Nanobody design against the RRM domain of RNA-binding protein 47

The binder, a nanobody, covered the β-sheet face of an RNA recognition motif (RRM) from human RNA-binding protein 47. This surface had exposed aromatic rings at its centre and loops bearing basic side chains along its rim. All structures were computed, and every statement about binding is a prediction drawn from a modelled interface, not a measurement.

Target sequence: CRLFIGGIPKMKKREEILEEIAKVTEGVLDVIVYASAADKMKNRGFAFVEYESHRAAAMARRKLMPGRIQLWGHQIAVDWAEP

Starting nanobody: QVQLVESGGGLVQAGGSLRLSCAASGLTIRDANYAWFRRAPGKEREFVAAIDSDGHGRYYADSVKGRFTISRDHAKNTVSLQMNSLRPEDTAVYYCAAFMWTSDESSSGEVYDSYWGQGTRVTVSA

Modelled complex:
Amino acid sequence: CRLFIGGIPKMKKREEILEEIAKVTEGVLDVIVYASAADKMKNRGFAFVEYESHRAAAMARRKLMPGRIQLWGHQIAVDWAEP
Amino acid sequence: QVQLVESGGGLVQAGGSLRLSCAASGLTIRDANYAWFRRAPGKEREFVAAIDSDGHGRYYADSVKGRFTISRDHAKNTVSLQMNSLRPEDTAVYYCAAFMWTSDESSSGEVYDSYWGQGTRVTVSA
């Protein structure tokens, strides 16, 4: 039960991303963030979010869809990574 | 104005291969990440593969790992998806997406934009 999240500011660290996602969605288990190869102090602009259930992930996806809410001052990209 | 145009879709038998291409126009970016997503009939769109701006970091959905390879051609500003060992469940419309950051001096970092193509249809017959 994993979502793809794009539109993450490159300077945000795993803990910051987890905190913001957990504020607006329920059932977050973990966030998977990859460091940029060009600058290991930066993420790659996307992450995967693991949810405790398929229902939690589905509810989160609907809430995060473009036009619903903003994170970090802009809309984010969201889609299923593993339904 | 940014446009992404996918090509290379078509009909192929199970076990076959296809190579999808995504051409970016109107882009003068150096930090774009590209990804492929797909939407199968009656299902929701899902992540397939991503490649970072320097072409070294590549990420795949578990369902395609080992069969699909994403790559980038810097000179042509294109992204490709090599799909091998195709299965009927790979049948979908495949979408190219670009994710880019631009610097914003007014705040803590960069502004994020995303761009999507119209999709190219892949049909894998048994």

Numbering ran sequentially along each chain, without an antibody scheme. Each trial made replacements in the best binder so far, called the reference, and was compared with it. Only predicted improvements were carried forward.

Trial 1, D54S+E110D, was predicted to diminish binding. In the reference, Asp54 in CDR2 only grazed target Ala37 and Ala38, and Glu110 in CDR3 had no stable partner. The variant could not be placed reliably, which those sparse contacts did not explain.

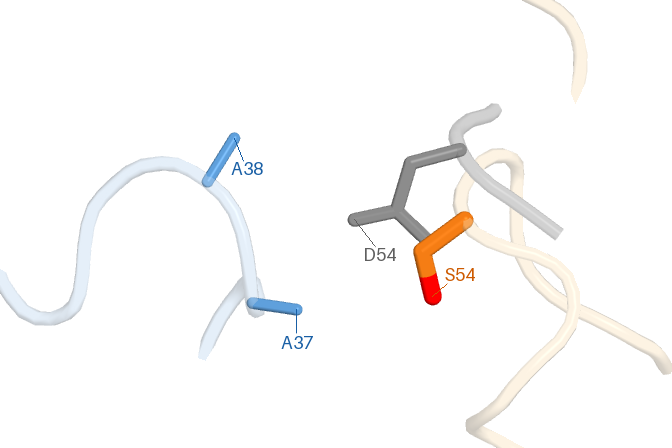
D54S beside target Ala37 and Ala38, with the old side chain gray, the new one orange and target residues blue. In every panel, a dashed line is a polar contact in that particular model; the text goes by what most predictions agree on, which may be fewer bonds.

Trial 2, F99L+S108I, was predicted to be tolerated. Leucine preserved the hydrophobic contact between CDR3 position 99 and target Phe4, while neither residue at binder position 108 engaged the target steadily.

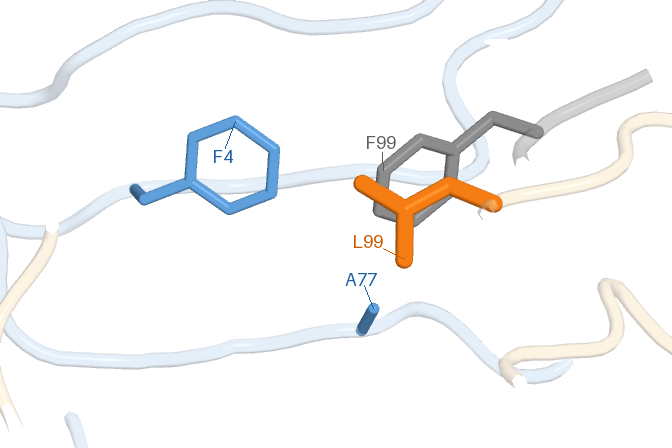
F99L with target Phe4 and Ala77.

In trial 3, Y59A+S108M left the modelled interaction about as strong. Tyr59 in CDR2 had rested against target Tyr34, Arg44 and Phe46 and hydrogen-bonded to the arginine. Alanine touched target Tyr34 and Phe48, and binder Met108 found no partner, suggesting that the tyrosine's hydrogen bond was dispensable.

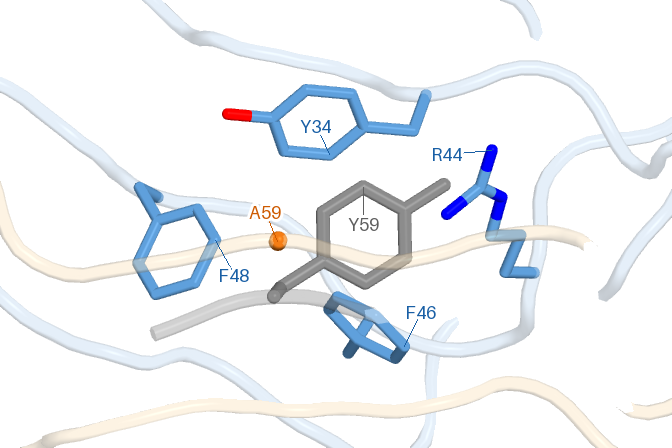
Y59A with target Tyr34, Arg44, Phe46 and Phe48.

Trial 4, Y59H+W101S, was expected to enhance affinity greatly and became the reference. The compact His59 ring lay against target Tyr34, Phe46 and Phe48. In CDR3, Ser101 still touched target Lys10 but lacked tryptophan's hydrogen bond to the Ile8 backbone.

The nanobody also shifted. Its Glu46, Ala50 and Ser53 gained contacts with target Pro83, Phe46 and Lys10, respectively, while salt bridges to target Arg44 and Arg61 and a hydrogen bond to the Arg44 backbone disappeared. Binder Phe99 now spread across target Phe4, Gly6, Gly7, Phe46 and Ala77. The two smaller side chains may together have allowed a closer fit against the sheet.

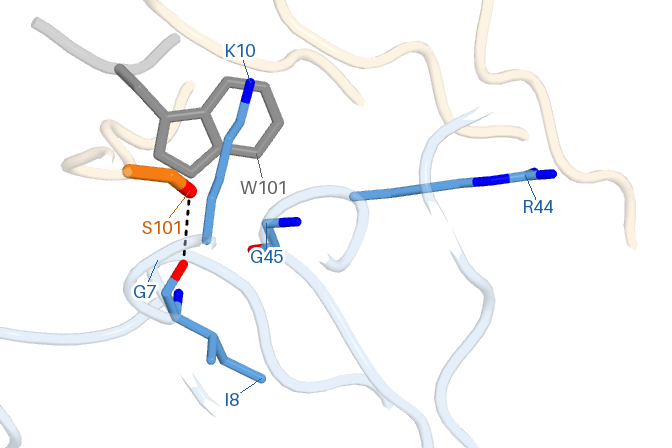
W101S with target Gly7, Ile8, Lys10, Arg44 and Gly45.

Trial 5, T102G+S103R, made little difference to predicted binding. Both CDR3 positions were peripheral: Gly102, like threonine, skimmed the target near Pro9, and Arg103 lost only serine's faint contact with target Met11.

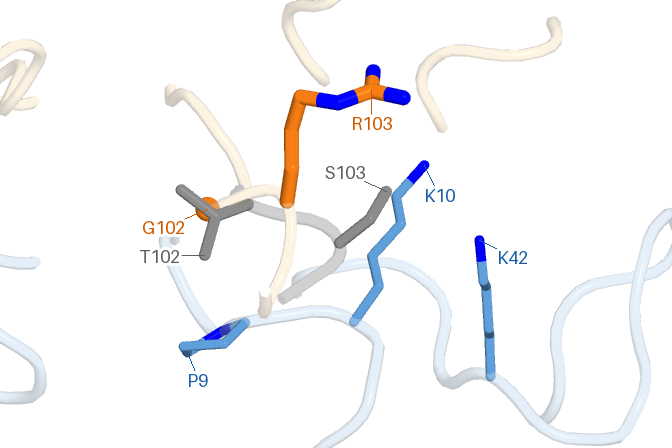
T102G+S103R with target Pro9, Lys10 and Lys42.

Trial 6, S53E+F99Q, was predicted to destabilize the complex severely, and no reliable binding mode emerged. Ser53 in CDR2 had hydrogen-bonded to target Lys10, and binder Phe99 had covered the sheet's nonpolar centre. Polar glutamine probably suited that patch poorly, though its effect was not isolated.

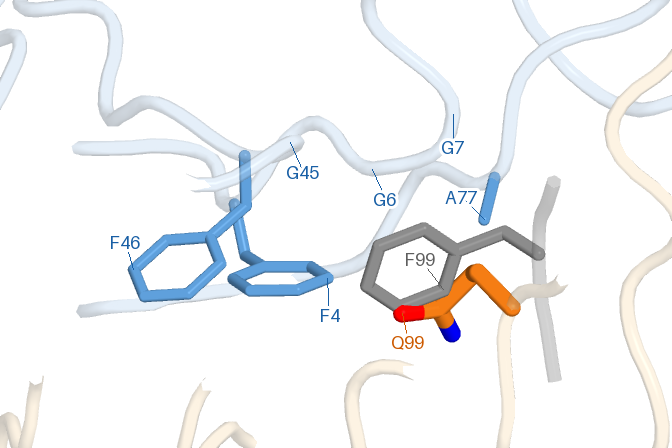
F99Q with target Phe4, Gly6, Gly7, Gly45, Phe46 and Ala77.

With N33S+F99L in trial 7, the modelled interaction got weaker. Ser33 in CDR1 replaced a loosely engaged asparagine and hydrogen-bonded to the target's Arg44 backbone, and the salt bridges to target Arg44 and Arg61 returned. Leu99, however, reached only target Phe4 and Phe46. Leucine had been tolerated in the starting pose, so the flat ring may have mattered more once the binder shifted.

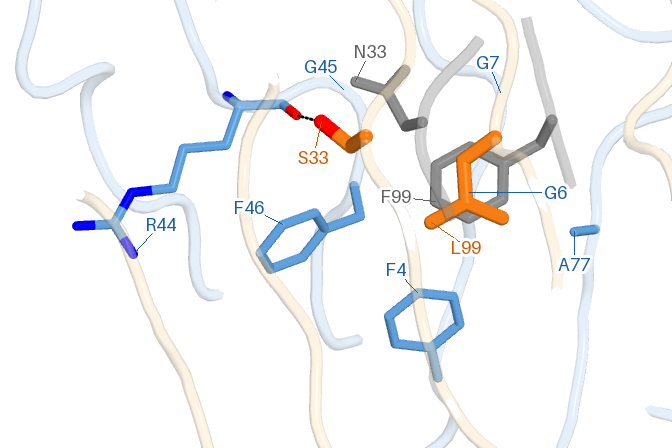
N33S+F99L with target Phe4, Gly6, Gly7, Arg44, Phe46 and Ala77.

Trial 8, N33W+D113K, was predicted to be highly damaging. Bulky Trp33 reached target Phe4, Phe46 and the Arg44 backbone, while Lys113 in CDR3 lost aspartate's contact with target Gln75. The binder moved, giving up Arg45's packing against target Asp79 and hydrogen bonds from its Ser53 and Arg58. The added aromatic contact apparently could not offset those losses.

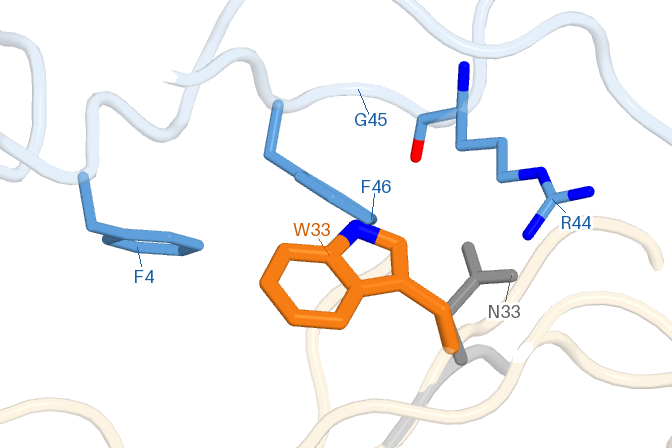
N33W with target Phe4, Arg44, Gly45 and Phe46, the old binder overlaid on the new pose.

Trial 9, F99V+Y112A+D113I+S114E, was expected to reduce affinity sharply and gave no dependable structure. Binder residues 112, 113 and 114 had run along target His74, Gln75 and Ala77. Altering that stretch while shrinking Phe99 plausibly removed much of CDR3's support.

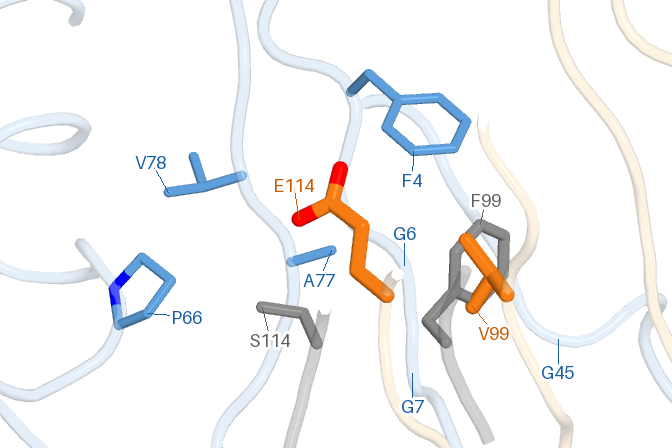
F99V+S114E with target Phe4, Gly6, Gly7, Pro66, Ala77 and Val78.

In trial 10, H59Y+S103R made the modelled interaction much weaker. Tyr59 met the same target aromatics as histidine, and Arg103 had no steady partner. Other contacts formed, but binder Arg45 stopped packing against target Asp79, and binder Arg58 lost its backbone hydrogen bond to target Arg44. Since S103R had been tolerated in trial 5, the larger ring at 59 was the likelier cause, although its own contacts did not show why.

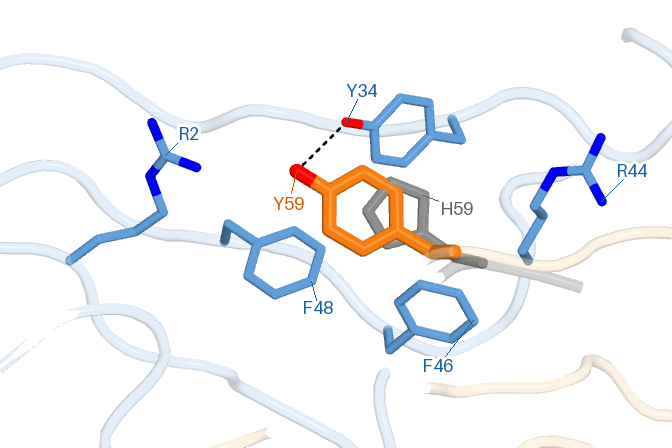
H59Y with target Arg2, Tyr34, Arg44, Phe46 and Phe48.

Trial 11, G57Y+R58Q+F99S+Y112H, was predicted to diminish binding greatly, leaving the binder's placement uncertain. Binder Gly57 and Arg58 had adjoined target Arg44, and binder Tyr112 had brushed target His74. Serine could hardly cover the same surface as Phe99, although crowding in CDR2 may also have contributed.

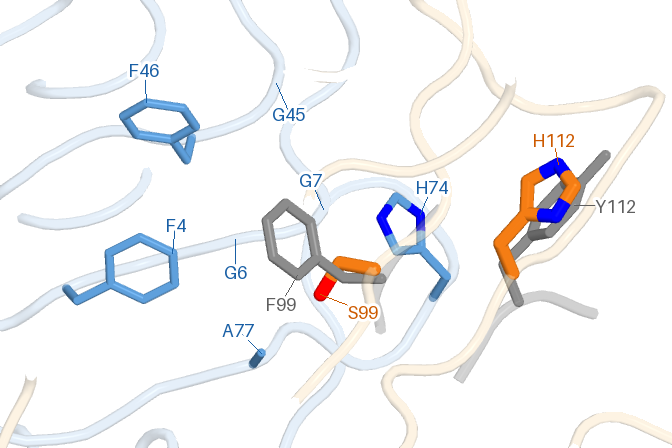
F99S+Y112H with target Phe4, Gly6, Gly7, Phe46, His74 and Ala77.

Trial 12, D52E+T102G+S103R+Y112F, was predicted to boost binding and became the reference. Asp52 in CDR2 had simply leaned on target Arg44. Glutamate, one methylene longer, formed salt bridges with target Lys10 and Arg44 and hydrogen bonds to Ser36 and the Ala37 backbone, while binder Ser53 lost its bond to Lys10. Binder Arg103 and Met100 now met target Trp72 and His74, respectively, whereas Gly102 and Phe112 stayed marginal. Given the neutral result for T102G+S103R earlier, glutamate's reach was a plausible explanation, but it was never tested alone.

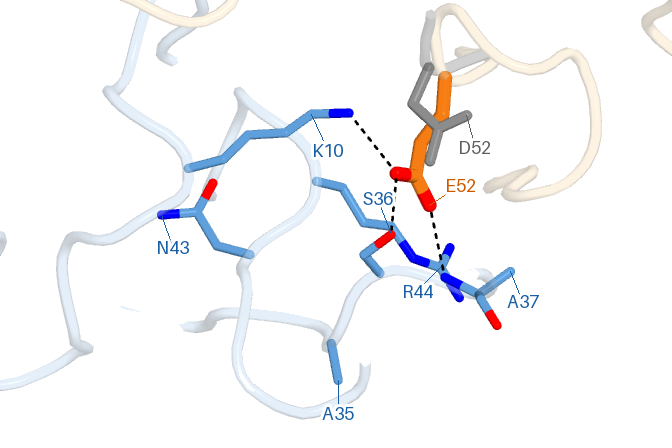
D52E with target Lys10, Ala35, Ser36, Ala37, Asn43 and Arg44.

Trial 13, S53D+M100T, was predicted to be advantageous, and both replacements entered the reference. Asp53 turned a glancing contact with target Lys10 into a salt bridge, adding negative charge beside binder Glu52. Thr100 in CDR3 kept methionine's contact with target His74 and also met Gly7. Either change could have supplied the gain.

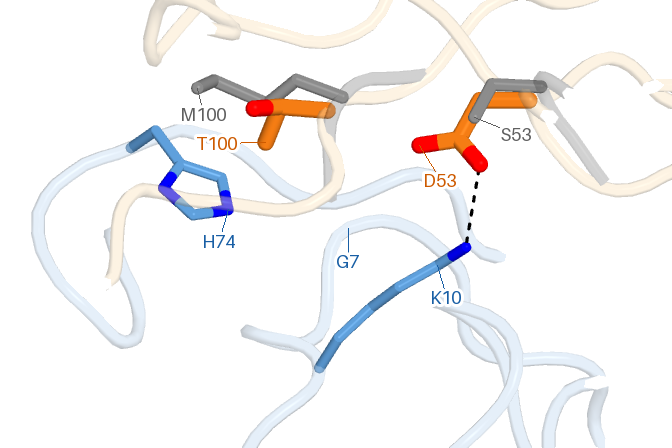
S53D+M100T with target Gly7, Lys10 and His74.

Trial 14, N33Q+T100L, was expected to reduce affinity substantially. Gln33 was as loosely engaged as asparagine, but Leu100 only grazed target Gly7 and His74. Binder Phe99, Ser101 and Asp104 also lost packing against target Gly45, Lys10 and Met11, respectively. Short, β-branched threonine may have supported a CDR3 shape that leucine did not.

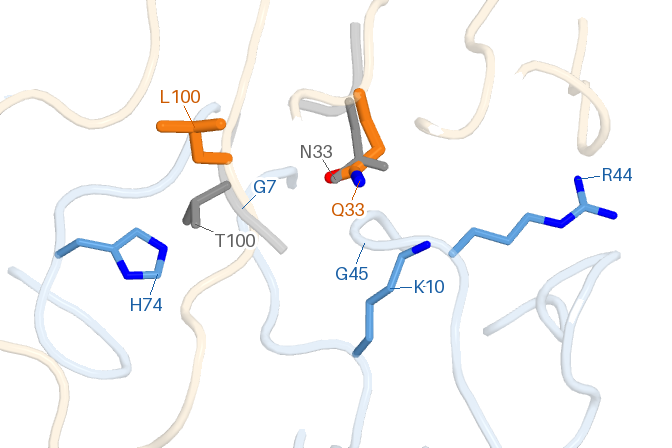
N33Q+T100L with target Gly7, Lys10, Arg44, Gly45 and His74.

With H56Y+F99L in trial 15, the modelled interaction got far weaker. CDR2 position 56 remained at the fringe near target Ala37, whereas Leu99 retained only target Phe4 from phenylalanine's broad footprint. Contacts with target Pro83 and the Ile76 backbone also vanished. As in trial 7, the missing ring was the likely cause.

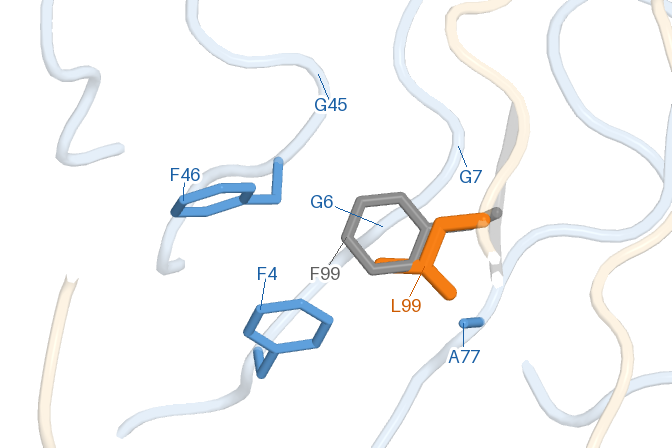
F99L with target Phe4, Gly6, Gly7, Gly45, Phe46 and Ala77.

Trial 16, E52I+T100S+S101F+S114F, was predicted to destabilize the complex strongly and yielded no trustworthy model. Isoleucine could not reproduce Glu52's polar network, and Ser100 lacked threonine's methyl group. Binder Ser101 and Ser114 had paired backbone to backbone with target Lys10 and Gln75, close approaches that phenylalanines may have obstructed.

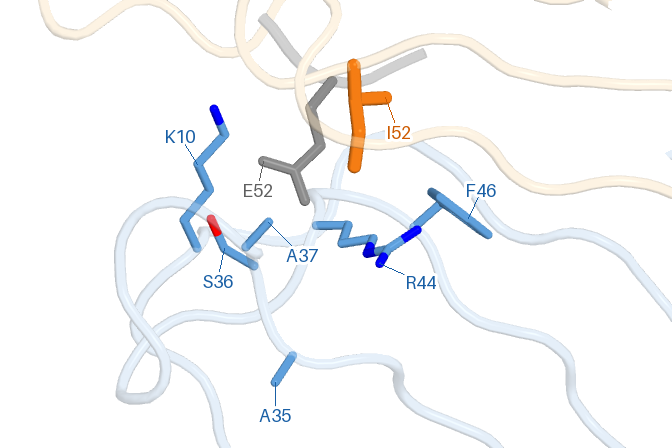
E52I with target Lys10, Ala35, Ser36, Ala37, Arg44 and Phe46.

Trial 17, A35W+F99L, was predicted to be very damaging, with no convincing arrangement of the chains. Ala35 in CDR1 had lightly touched target Phe4, which binder Phe99 also covered. Tryptophan may have overfilled that space while leucine reduced the neighbouring packing.

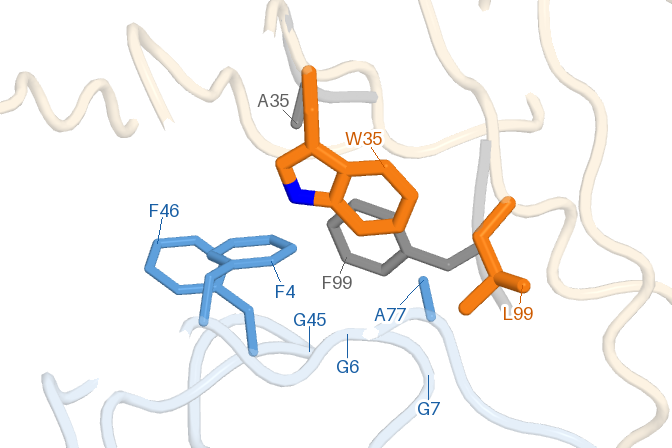
A35W+F99L with target Phe4, Gly6, Gly7, Gly45, Phe46 and Ala77.

The best design overall came from trial 13 and carried D52E+S53D+Y59H+M100T+W101S+T102G+S103R+Y112F. Its interface was modelled with confidence, and it was predicted to bind far better than the starting nanobody.

Final nanobody: QVQLVESGGGLVQAGGSLRLSCAASGLTIRDANYAWFRRAPGKEREFVAAIEDDGHGRHYADSVKGRFTISRDHAKNTVSLQMNSLRPEDTAVYYCAAFTSGRDESSSGEVFDSYWGQGTRVTVSA

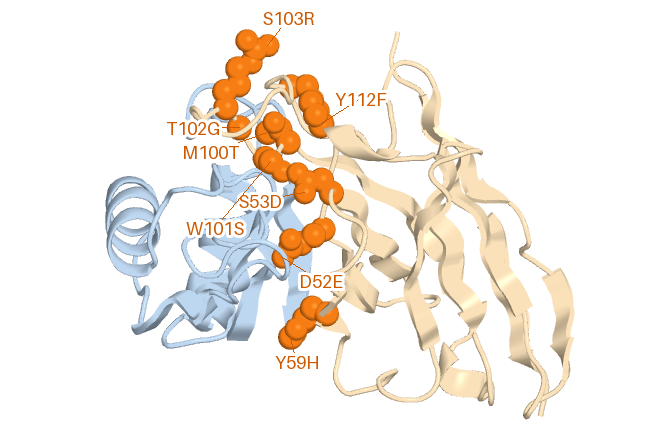
The final complex, with the target pale blue, the binder pale orange and side chains that differ from the start as orange spheres.

Overall, the predictions favored rings over the target's sheet and acids beside its basic loops. Binder Phe99 covered the patch around target Phe4, where Gly6 and Gly7 left room for a flat ring, and compact His59 met target Tyr34, Phe46 and Phe48. Binder Glu52 bridged target Lys10 and Arg44, with Asp53 also engaging the lysine. Small CDR3 residues, Thr100, Ser101 and Ser114, suited places where the chains ran close together. Framework Phe37, Arg45 and Phe47, never varied, held the region around target Phe4 and Asp79 to Ala81.

In this pose, the predictions disfavored variants that removed the ring at binder position 99, restored tyrosine at 59, made 52 hydrophobic, put leucine at 100, or added bulk at 33, 35, 101 or 114. Because every trial combined replacements, these preferences remained inferences about the individual positions.